Fitting an antibody to a WYL domain

A phenylalanine sits among lysines and arginines on the WYL domain-containing protein from Halalkalibacter, a greasy ring in strongly charged company. That surface is the target here, and the binder is an antibody Fv.

Target sequence: MEQLLKNSIKEKRMLEMIYQAADGSLSQRIVRIKTFNELHVVAYCYERKGFRMFRLDRILSVQYVRGNREKQVY

Starting design: VH: EVQLVESGGGLVQPGGSLRLSCAASGYTVGNYFTHWVRQAPGKGLEWVGYNLHLIGETNYNEKFKGRFTISSDKSKNTAYLQMNSLRAEDTAVYYCSREYEDNEFDYWGQGTLVTVSS VL: DIQMTQSPSSLSASVGDRVTITCRASQAISSYLAWYQQKPGKAPKLLIYSASSLQTGVPSRFSGSGSGTDFTLTISSLQPEDFATYYCQEDYGDPWTFGQGTKVEIK

Predicted structure:
């Protein structure tokens, strides 16, 4: 996960994130990662239209948004 | 234990300036959103703005933009609200609050009263 | 800007009553809504986040429900210490806005 987060910042690519809230509920977020440390990720959340802070240990998965792969037509 | 303590409130004349402080303990202030919220006497809550030092992000309720400046000092673990060109309608108790993950305002200071009067 | 309208603006109830407070958003906000309790001379205290999630240390007689535009805070059995003003607040996006408040008085 850490390497993908770092690469996404460098490449300015959006990620699909599965996040588990404190109450155990799951949500899918489309985000642009701004920065992160051992505890938290700060990202722009497109649904929420603003920066949000996510606990790193509650991020269940991340992956590139599928449309980004299509631009590698070359 | 997380604690927030506001200070710097007082009586000020219209057109004057005042800087409020929000001293934090139990966490590093620059690593979380710090919000300022005010409450005029007998009225409800009004969001002023926030700062997140970690990413250099500051945002304001449009009503206050240009008059109020929100900042933080990591070395003092303190957030600030600089208020300029104060008006009578700015009379309120000013609170700072920490936003924890997913926009939960989980800790609030006790508030500091600002009175703008001749 | 999202406008939050609470109902009622005040109410009186007896200890043991079920109390219901509603909050309506001017546009859909999913479940991004919080409820706060404020006693006179004190800072607001978070009760409910994400519309229905109970904050740590808050008694289980408090509950929240709703999504989209219509939200409800319920106190299942009102206690003397619940005498306060209650605010909803959207945390969907900036600017963050609060409802006008509901004052709960005990008969």

The phenylalanine is target F51, on a strand that continues through R55. At the start, the heavy chain lies against this strand, while both chains reach R48 in a nearby target helix. Numbering is sequential along each chain. Every structure here is computed, as is every judgment that a change strengthens, weakens or preserves binding. Each design builds on the current lead, the best so far, and is compared with it.

Is heavy-chain E101L + light-chain D91G predicted to bind better than the starting design, worse, or the same? Better. In heavy-chain CDR3, E101 forms a salt bridge with target R58 and a hydrogen bond with Y19. Leucine gives up both and lies against target M53, F54 and R55. The light-chain glycine loses a salt bridge to target R48 but keeps the backbone hydrogen bond. Nonpolar packing may be worth more here than exposed charge pairs, though the credit can't be divided. This becomes the current lead.

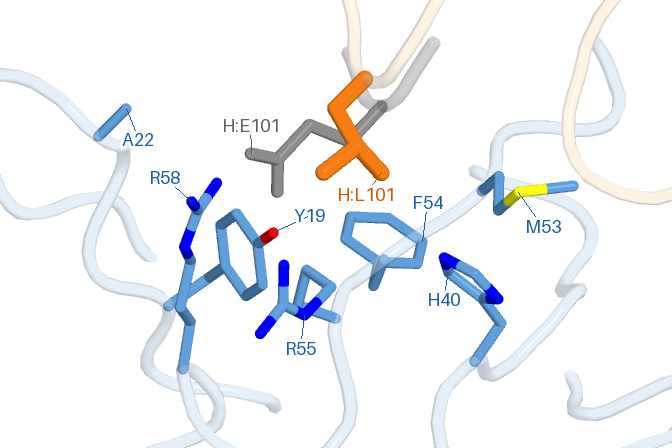
Heavy-chain E101L near target M53, F54, R55 and R58, with the old side chain gray, the new one orange and target residues blue. Each close-up shows one of several predicted models, with close polar atoms joined by dashes; a bond that most other predictions lack is treated as absent in the text.

True or false: heavy-chain E99D + L101M with light-chain S53T is predicted to bind less tightly than the current lead. True, and by a lot. Methionine covers the same target residues as leucine, and light-chain position 53 grazes target D23 either way. The clearer difference is at heavy-chain position 99, where glutamate reaches target R52 and aspartate, one carbon shorter, does not. Heavy-chain Y100 also loses a hydrogen bond to target R55.

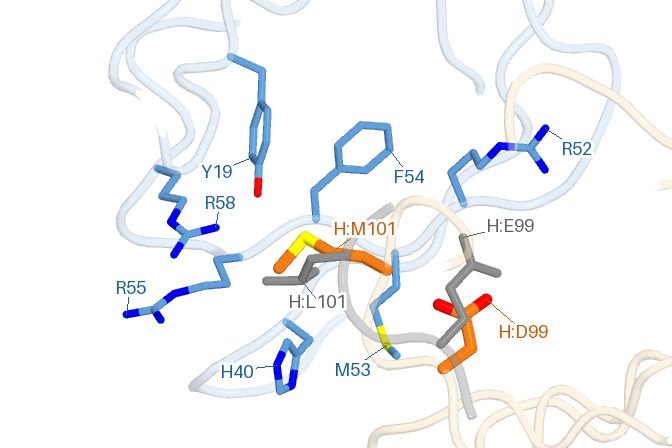
Heavy-chain L101M + E99D, with target R52, M53, F54 and R55.

Is predicted binding preserved, improved or reduced following heavy-chain N31G + Y100N and light-chain Y32F? Sharply reduced. In the current lead, heavy-chain N31 and Y100 both rest on target H40, and Y100 hydrogen-bonds to H40 and R55. Light-chain Y32 hydrogen-bonds to target R29, which phenylalanine has no hydroxyl to do. The new complex can't be modelled reliably, so the cost can't be traced to any one change.

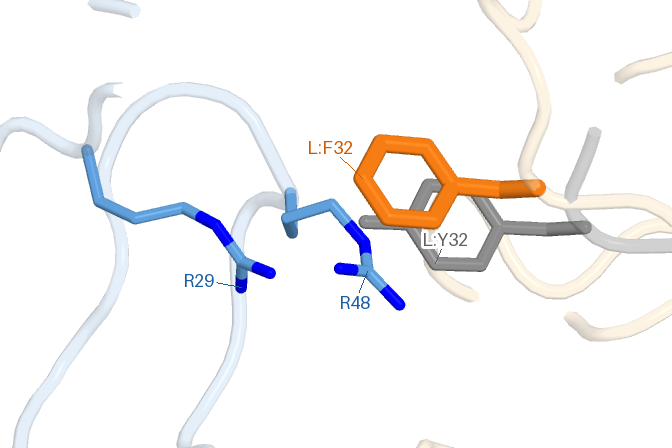
Light-chain Y32F beside target R29 and R48.

Is binding expected to be better after heavy-chain Y32W + F33H + E99D, or not? Not. It's far worse. Before the changes, heavy-chain Y32 just brushes target M53, while F33 lies against target R52 and E99 pairs with its charge. Altering both partners of that arginine is a plausible cause, but again no dependable structure emerges to check.

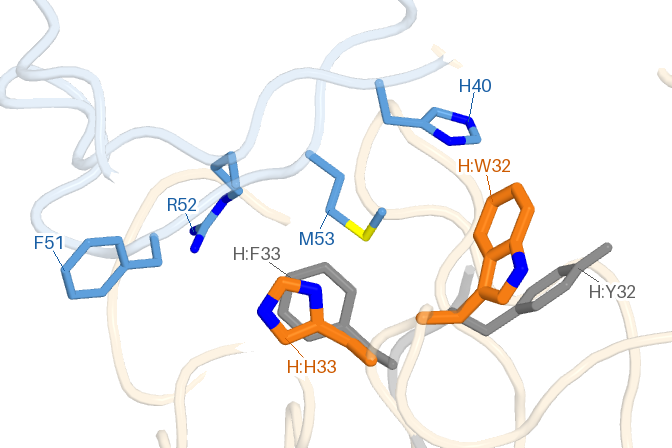
Heavy-chain F33H + Y32W near target F51, R52 and M53.

What's the predicted verdict on heavy-chain F33M + E99S? Unfavorable: weaker binding. Methionine loses the ring's contact with target R52 and only skims F51, while serine makes no lasting contact in place of the salt bridge. An arginine can use both a flat ring to lie on and an acid to pair with, and this design removes one of each.

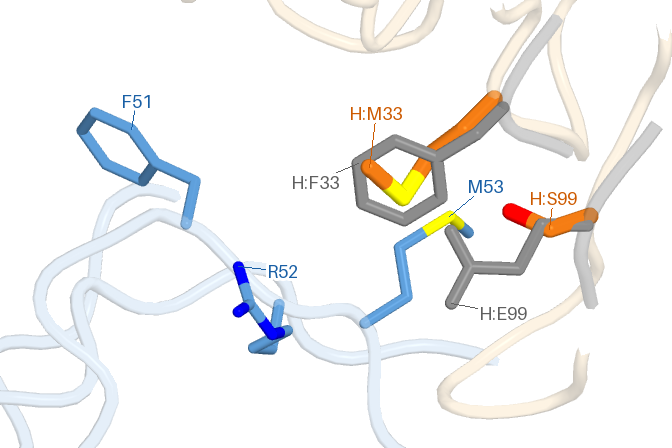
Heavy-chain F33M + E99S, with target F51, R52 and M53.

Should heavy-chain G56D with light-chain S31K + G93Q bind better, worse or the same? Better, by the prediction. In light-chain CDR1, lysine reaches where serine did not, making a salt bridge with target D23 and a hydrogen bond with S25. In light-chain CDR3, glutamine turns a glancing touch on target R48 into packing against R48 and K49, plus a hydrogen bond to the E47 backbone. Heavy-chain position 56 stays out of steady contact, so the longer light-chain side chains are the likelier source of the gain. All three changes go into the current lead.

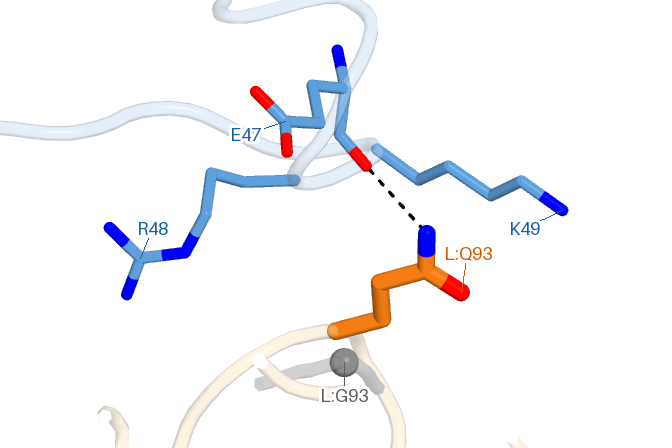
Light-chain G93Q beside target E47, R48 and K49.

True or false: heavy-chain N31S + light-chain S53T loosens the predicted binding. False; it is roughly equal. Serine only brushes target H40, where asparagine packed against it, and light-chain position 53 has no steady contact before or after. Both positions seem to tolerate these modest swaps, and the current lead stays.

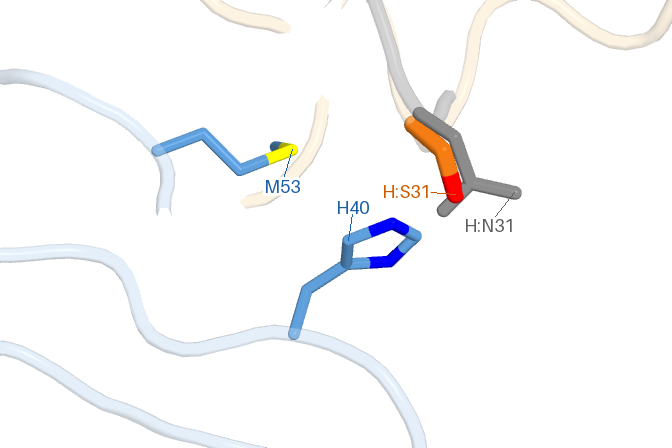
Heavy-chain N31S near target H40 and M53.

Do heavy-chain Y32L + L101K preserve, improve or reduce modelled binding? They reduce it greatly. Heavy-chain position 32 grazes target M53 as before, but lysine loses all of the leucine's packing on target M53, F54 and R55. A positive charge near target R55 and R58 is probably unwelcome. The salt bridge from heavy-chain E99 to target R52 also goes, though light-chain D94 picks one up.

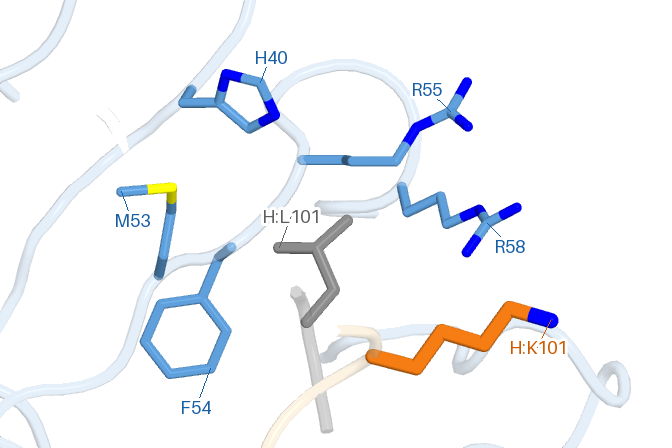
Heavy-chain L101K, with target M53, F54, R55 and R58.

Is predicted binding any better with heavy-chain N31S + Y50M and light-chain Y32H? No, it's far worse. Light-chain histidine still rests on target R48 but lacks the tyrosine's hydrogen bond to R29. Heavy-chain position 50 loses its slight touch on target F51, and heavy-chain Y100 loses its hydrogen bond to H40. Since N31S was tolerated earlier, suspicion falls on the two tyrosine replacements.

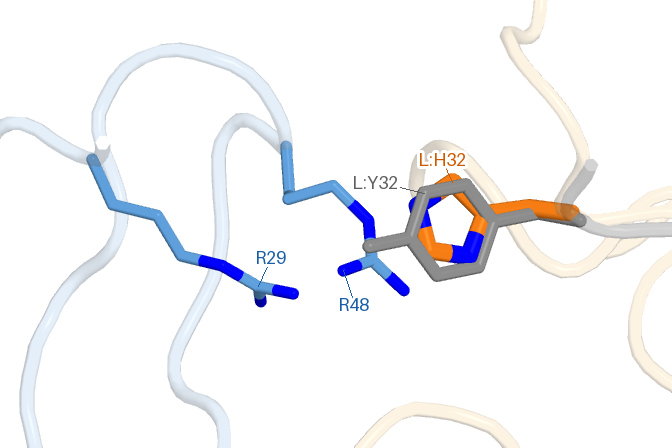
Light-chain Y32H beside target R29 and R48.

What's the computed verdict on heavy-chain N31D + L101E with light-chain Q93I? Unfavorable: binding weakens. Glutamate regains its bonds to target Y19 and R58 but gives up M53 and F54. Isoleucine keeps target R48 while losing K49 and the hydrogen bond to the E47 backbone, and the new aspartate only grazes target H40. The result fits a preference for leucine at heavy-chain position 101, without isolating it.

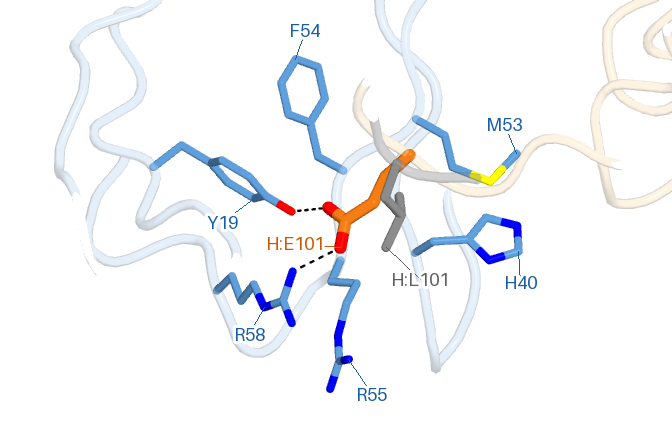
Heavy-chain L101E among target Y19, M53, F54, R55 and R58.

Does heavy-chain N31S + L52V with light-chain Q93R come out better, worse or the same in predicted binding? The same. In heavy-chain CDR2, valine sits against target V42 and F51, which leucine hardly reached, and heavy-chain F33 and Y50 gain contacts with F51. The light-chain arginine keeps the backbone hydrogen bond to target E47 and adds a salt bridge there, but brings its charge close to K49. Heavy-chain E99 lets go of target R52. Gains and losses may cancel, and the current lead is unchanged.

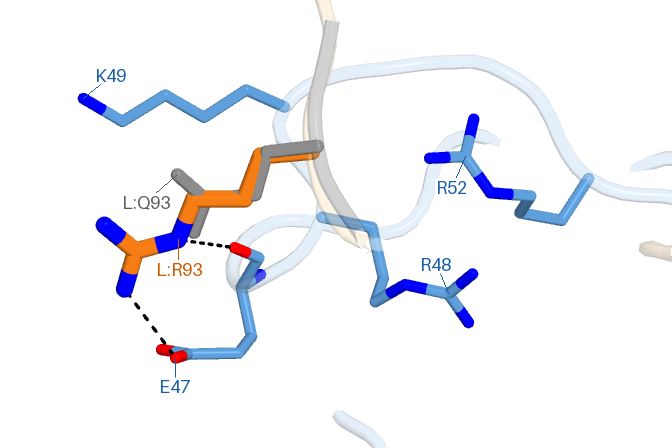
Light-chain Q93R near target E47, R48 and K49.

True or false: heavy-chain N31S + D56G with light-chain Q93R is expected to bind less tightly. False; binding is about equal. The arginine makes the same contacts as glutamine, this time with no salt bridge, and again sits near the positive charge of target K49. Heavy-chain position 56 has no steady contact either way, and undoing its aspartate at no evident cost suggests it added little earlier.

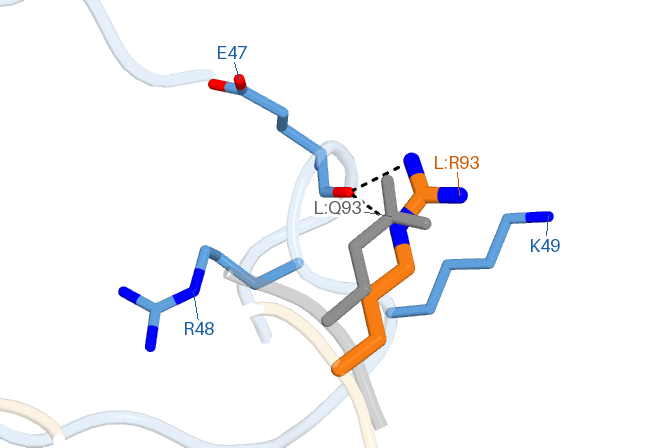
Light-chain Q93R, with target E47, R48 and K49.

Is modelled binding preserved, improved or reduced following heavy-chain V29I + L52V + E104G? Improved. Valine again settles on target V42 and F51, heavy-chain F33 spreads onto F51 and M53, and heavy-chain Y50 hydrogen-bonds to the F51 backbone. Heavy-chain E99 and D102 both lose salt bridges to target R52, so those pairs appear dispensable. Yet L52V brought the same new contacts earlier with no net gain. Heavy-chain positions 29 and 104 have no steady contact and might help through loop shape, but the contacts don't settle it. This is now the current lead.

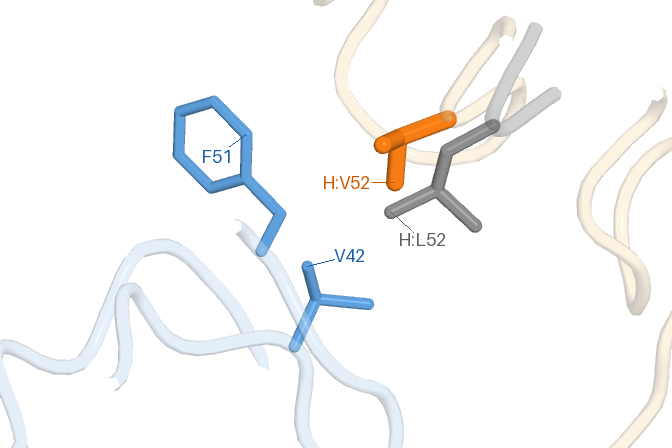
Heavy-chain L52V beside target V42 and F51.

Is binding predicted to be better after heavy-chain F33H + V52Y, or not? Not. It's much worse. Tyrosine keeps target V42 and F51, adds R52 and hydrogen-bonds to the F51 backbone. Histidine, though, holds only target M53, where phenylalanine spanned F51, R52 and M53. The smaller, more polar ring may be the problem, or the bulky tyrosine may crowd it out.

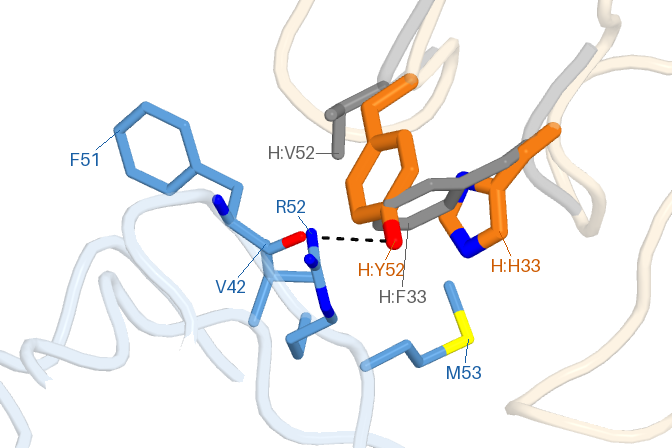
Heavy-chain V52Y + F33H, with target V42, F51, R52 and M53.

What's the predicted verdict on heavy-chain Y50L + D102Y with light-chain D94V? Unfavorable: weaker binding. Leucine loses the tyrosine's packing and hydrogen bond at target F51. Heavy-chain D102 and light-chain D94 give up salt bridges to target R48 and R52, respectively. The new tyrosine reaches target R29 and R52, and heavy-chain N59 moves onto F51, but these apparently don't make up the difference.

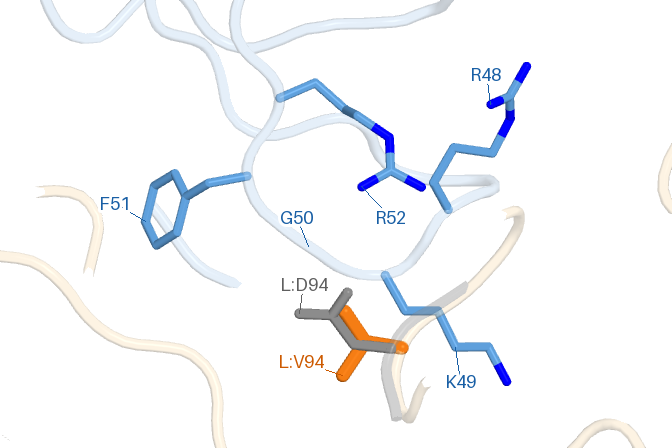
Light-chain D94V near target R48, K49 and R52.

The best design overall carries heavy-chain V29I + L52V + G56D + E101L + E104G and light-chain S31K + D91G + G93Q. It is predicted to bind far better than the start, with a confidently modelled interface.

Final design: VH: EVQLVESGGGLVQPGGSLRLSCAASGYTIGNYFTHWVRQAPGKGLEWVGYNVHLIDETNYNEKFKGRFTISSDKSKNTAYLQMNSLRAEDTAVYYCSREYLDNGFDYWGQGTLVTVSS VL: DIQMTQSPSSLSASVGDRVTITCRASQAISKYLAWYQQKPGKAPKLLIYSASSLQTGVPSRFSGSGSGTDFTLTISSLQPEDFATYYCQEGYQDPWTFGQGTKVEIK

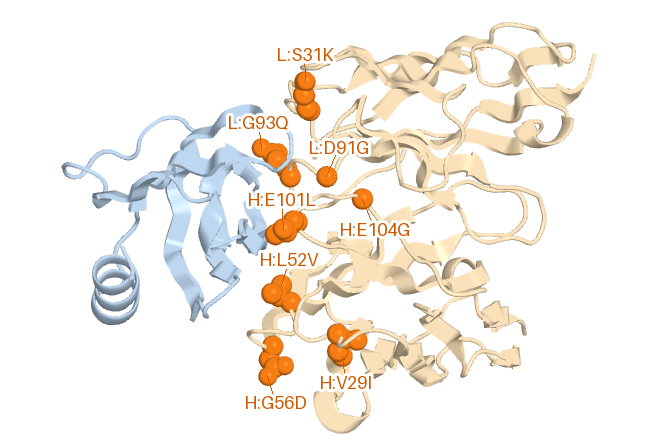
The final complex, with the target pale blue, the binder pale orange and side chains that differ from the start as orange spheres.

On this target, the predictions favor nonpolar cover for the strands, though every change was tested alongside others. That means phenylalanine at heavy-chain position 33 across target F51, R52 and M53, leucine at heavy-chain 101 on M53, F54 and R55, and compact heavy-chain V52 with L54 and I55 around V42. Tyrosines supply both packing and hydrogen bonds: heavy-chain Y50 at target F51, heavy-chain Y100 at H40, and light-chain Y32 at R29 and R48.

Around target R48, the predictions favor backbone hydrogen bonds from light-chain positions 91, 92 and 94, and a long polar side chain at 93, with glutamine and arginine faring alike. Acids at heavy-chain 102 and light-chain 94 meet target R48 and R52.

The changes to avoid, by these predictions, are putting a charge at heavy-chain 101, replacing F33 or those tyrosines, and shortening heavy-chain E99, even though its salt bridge comes and goes. Positive as this surface is, an extra salt bridge does not reliably pay for lost packing.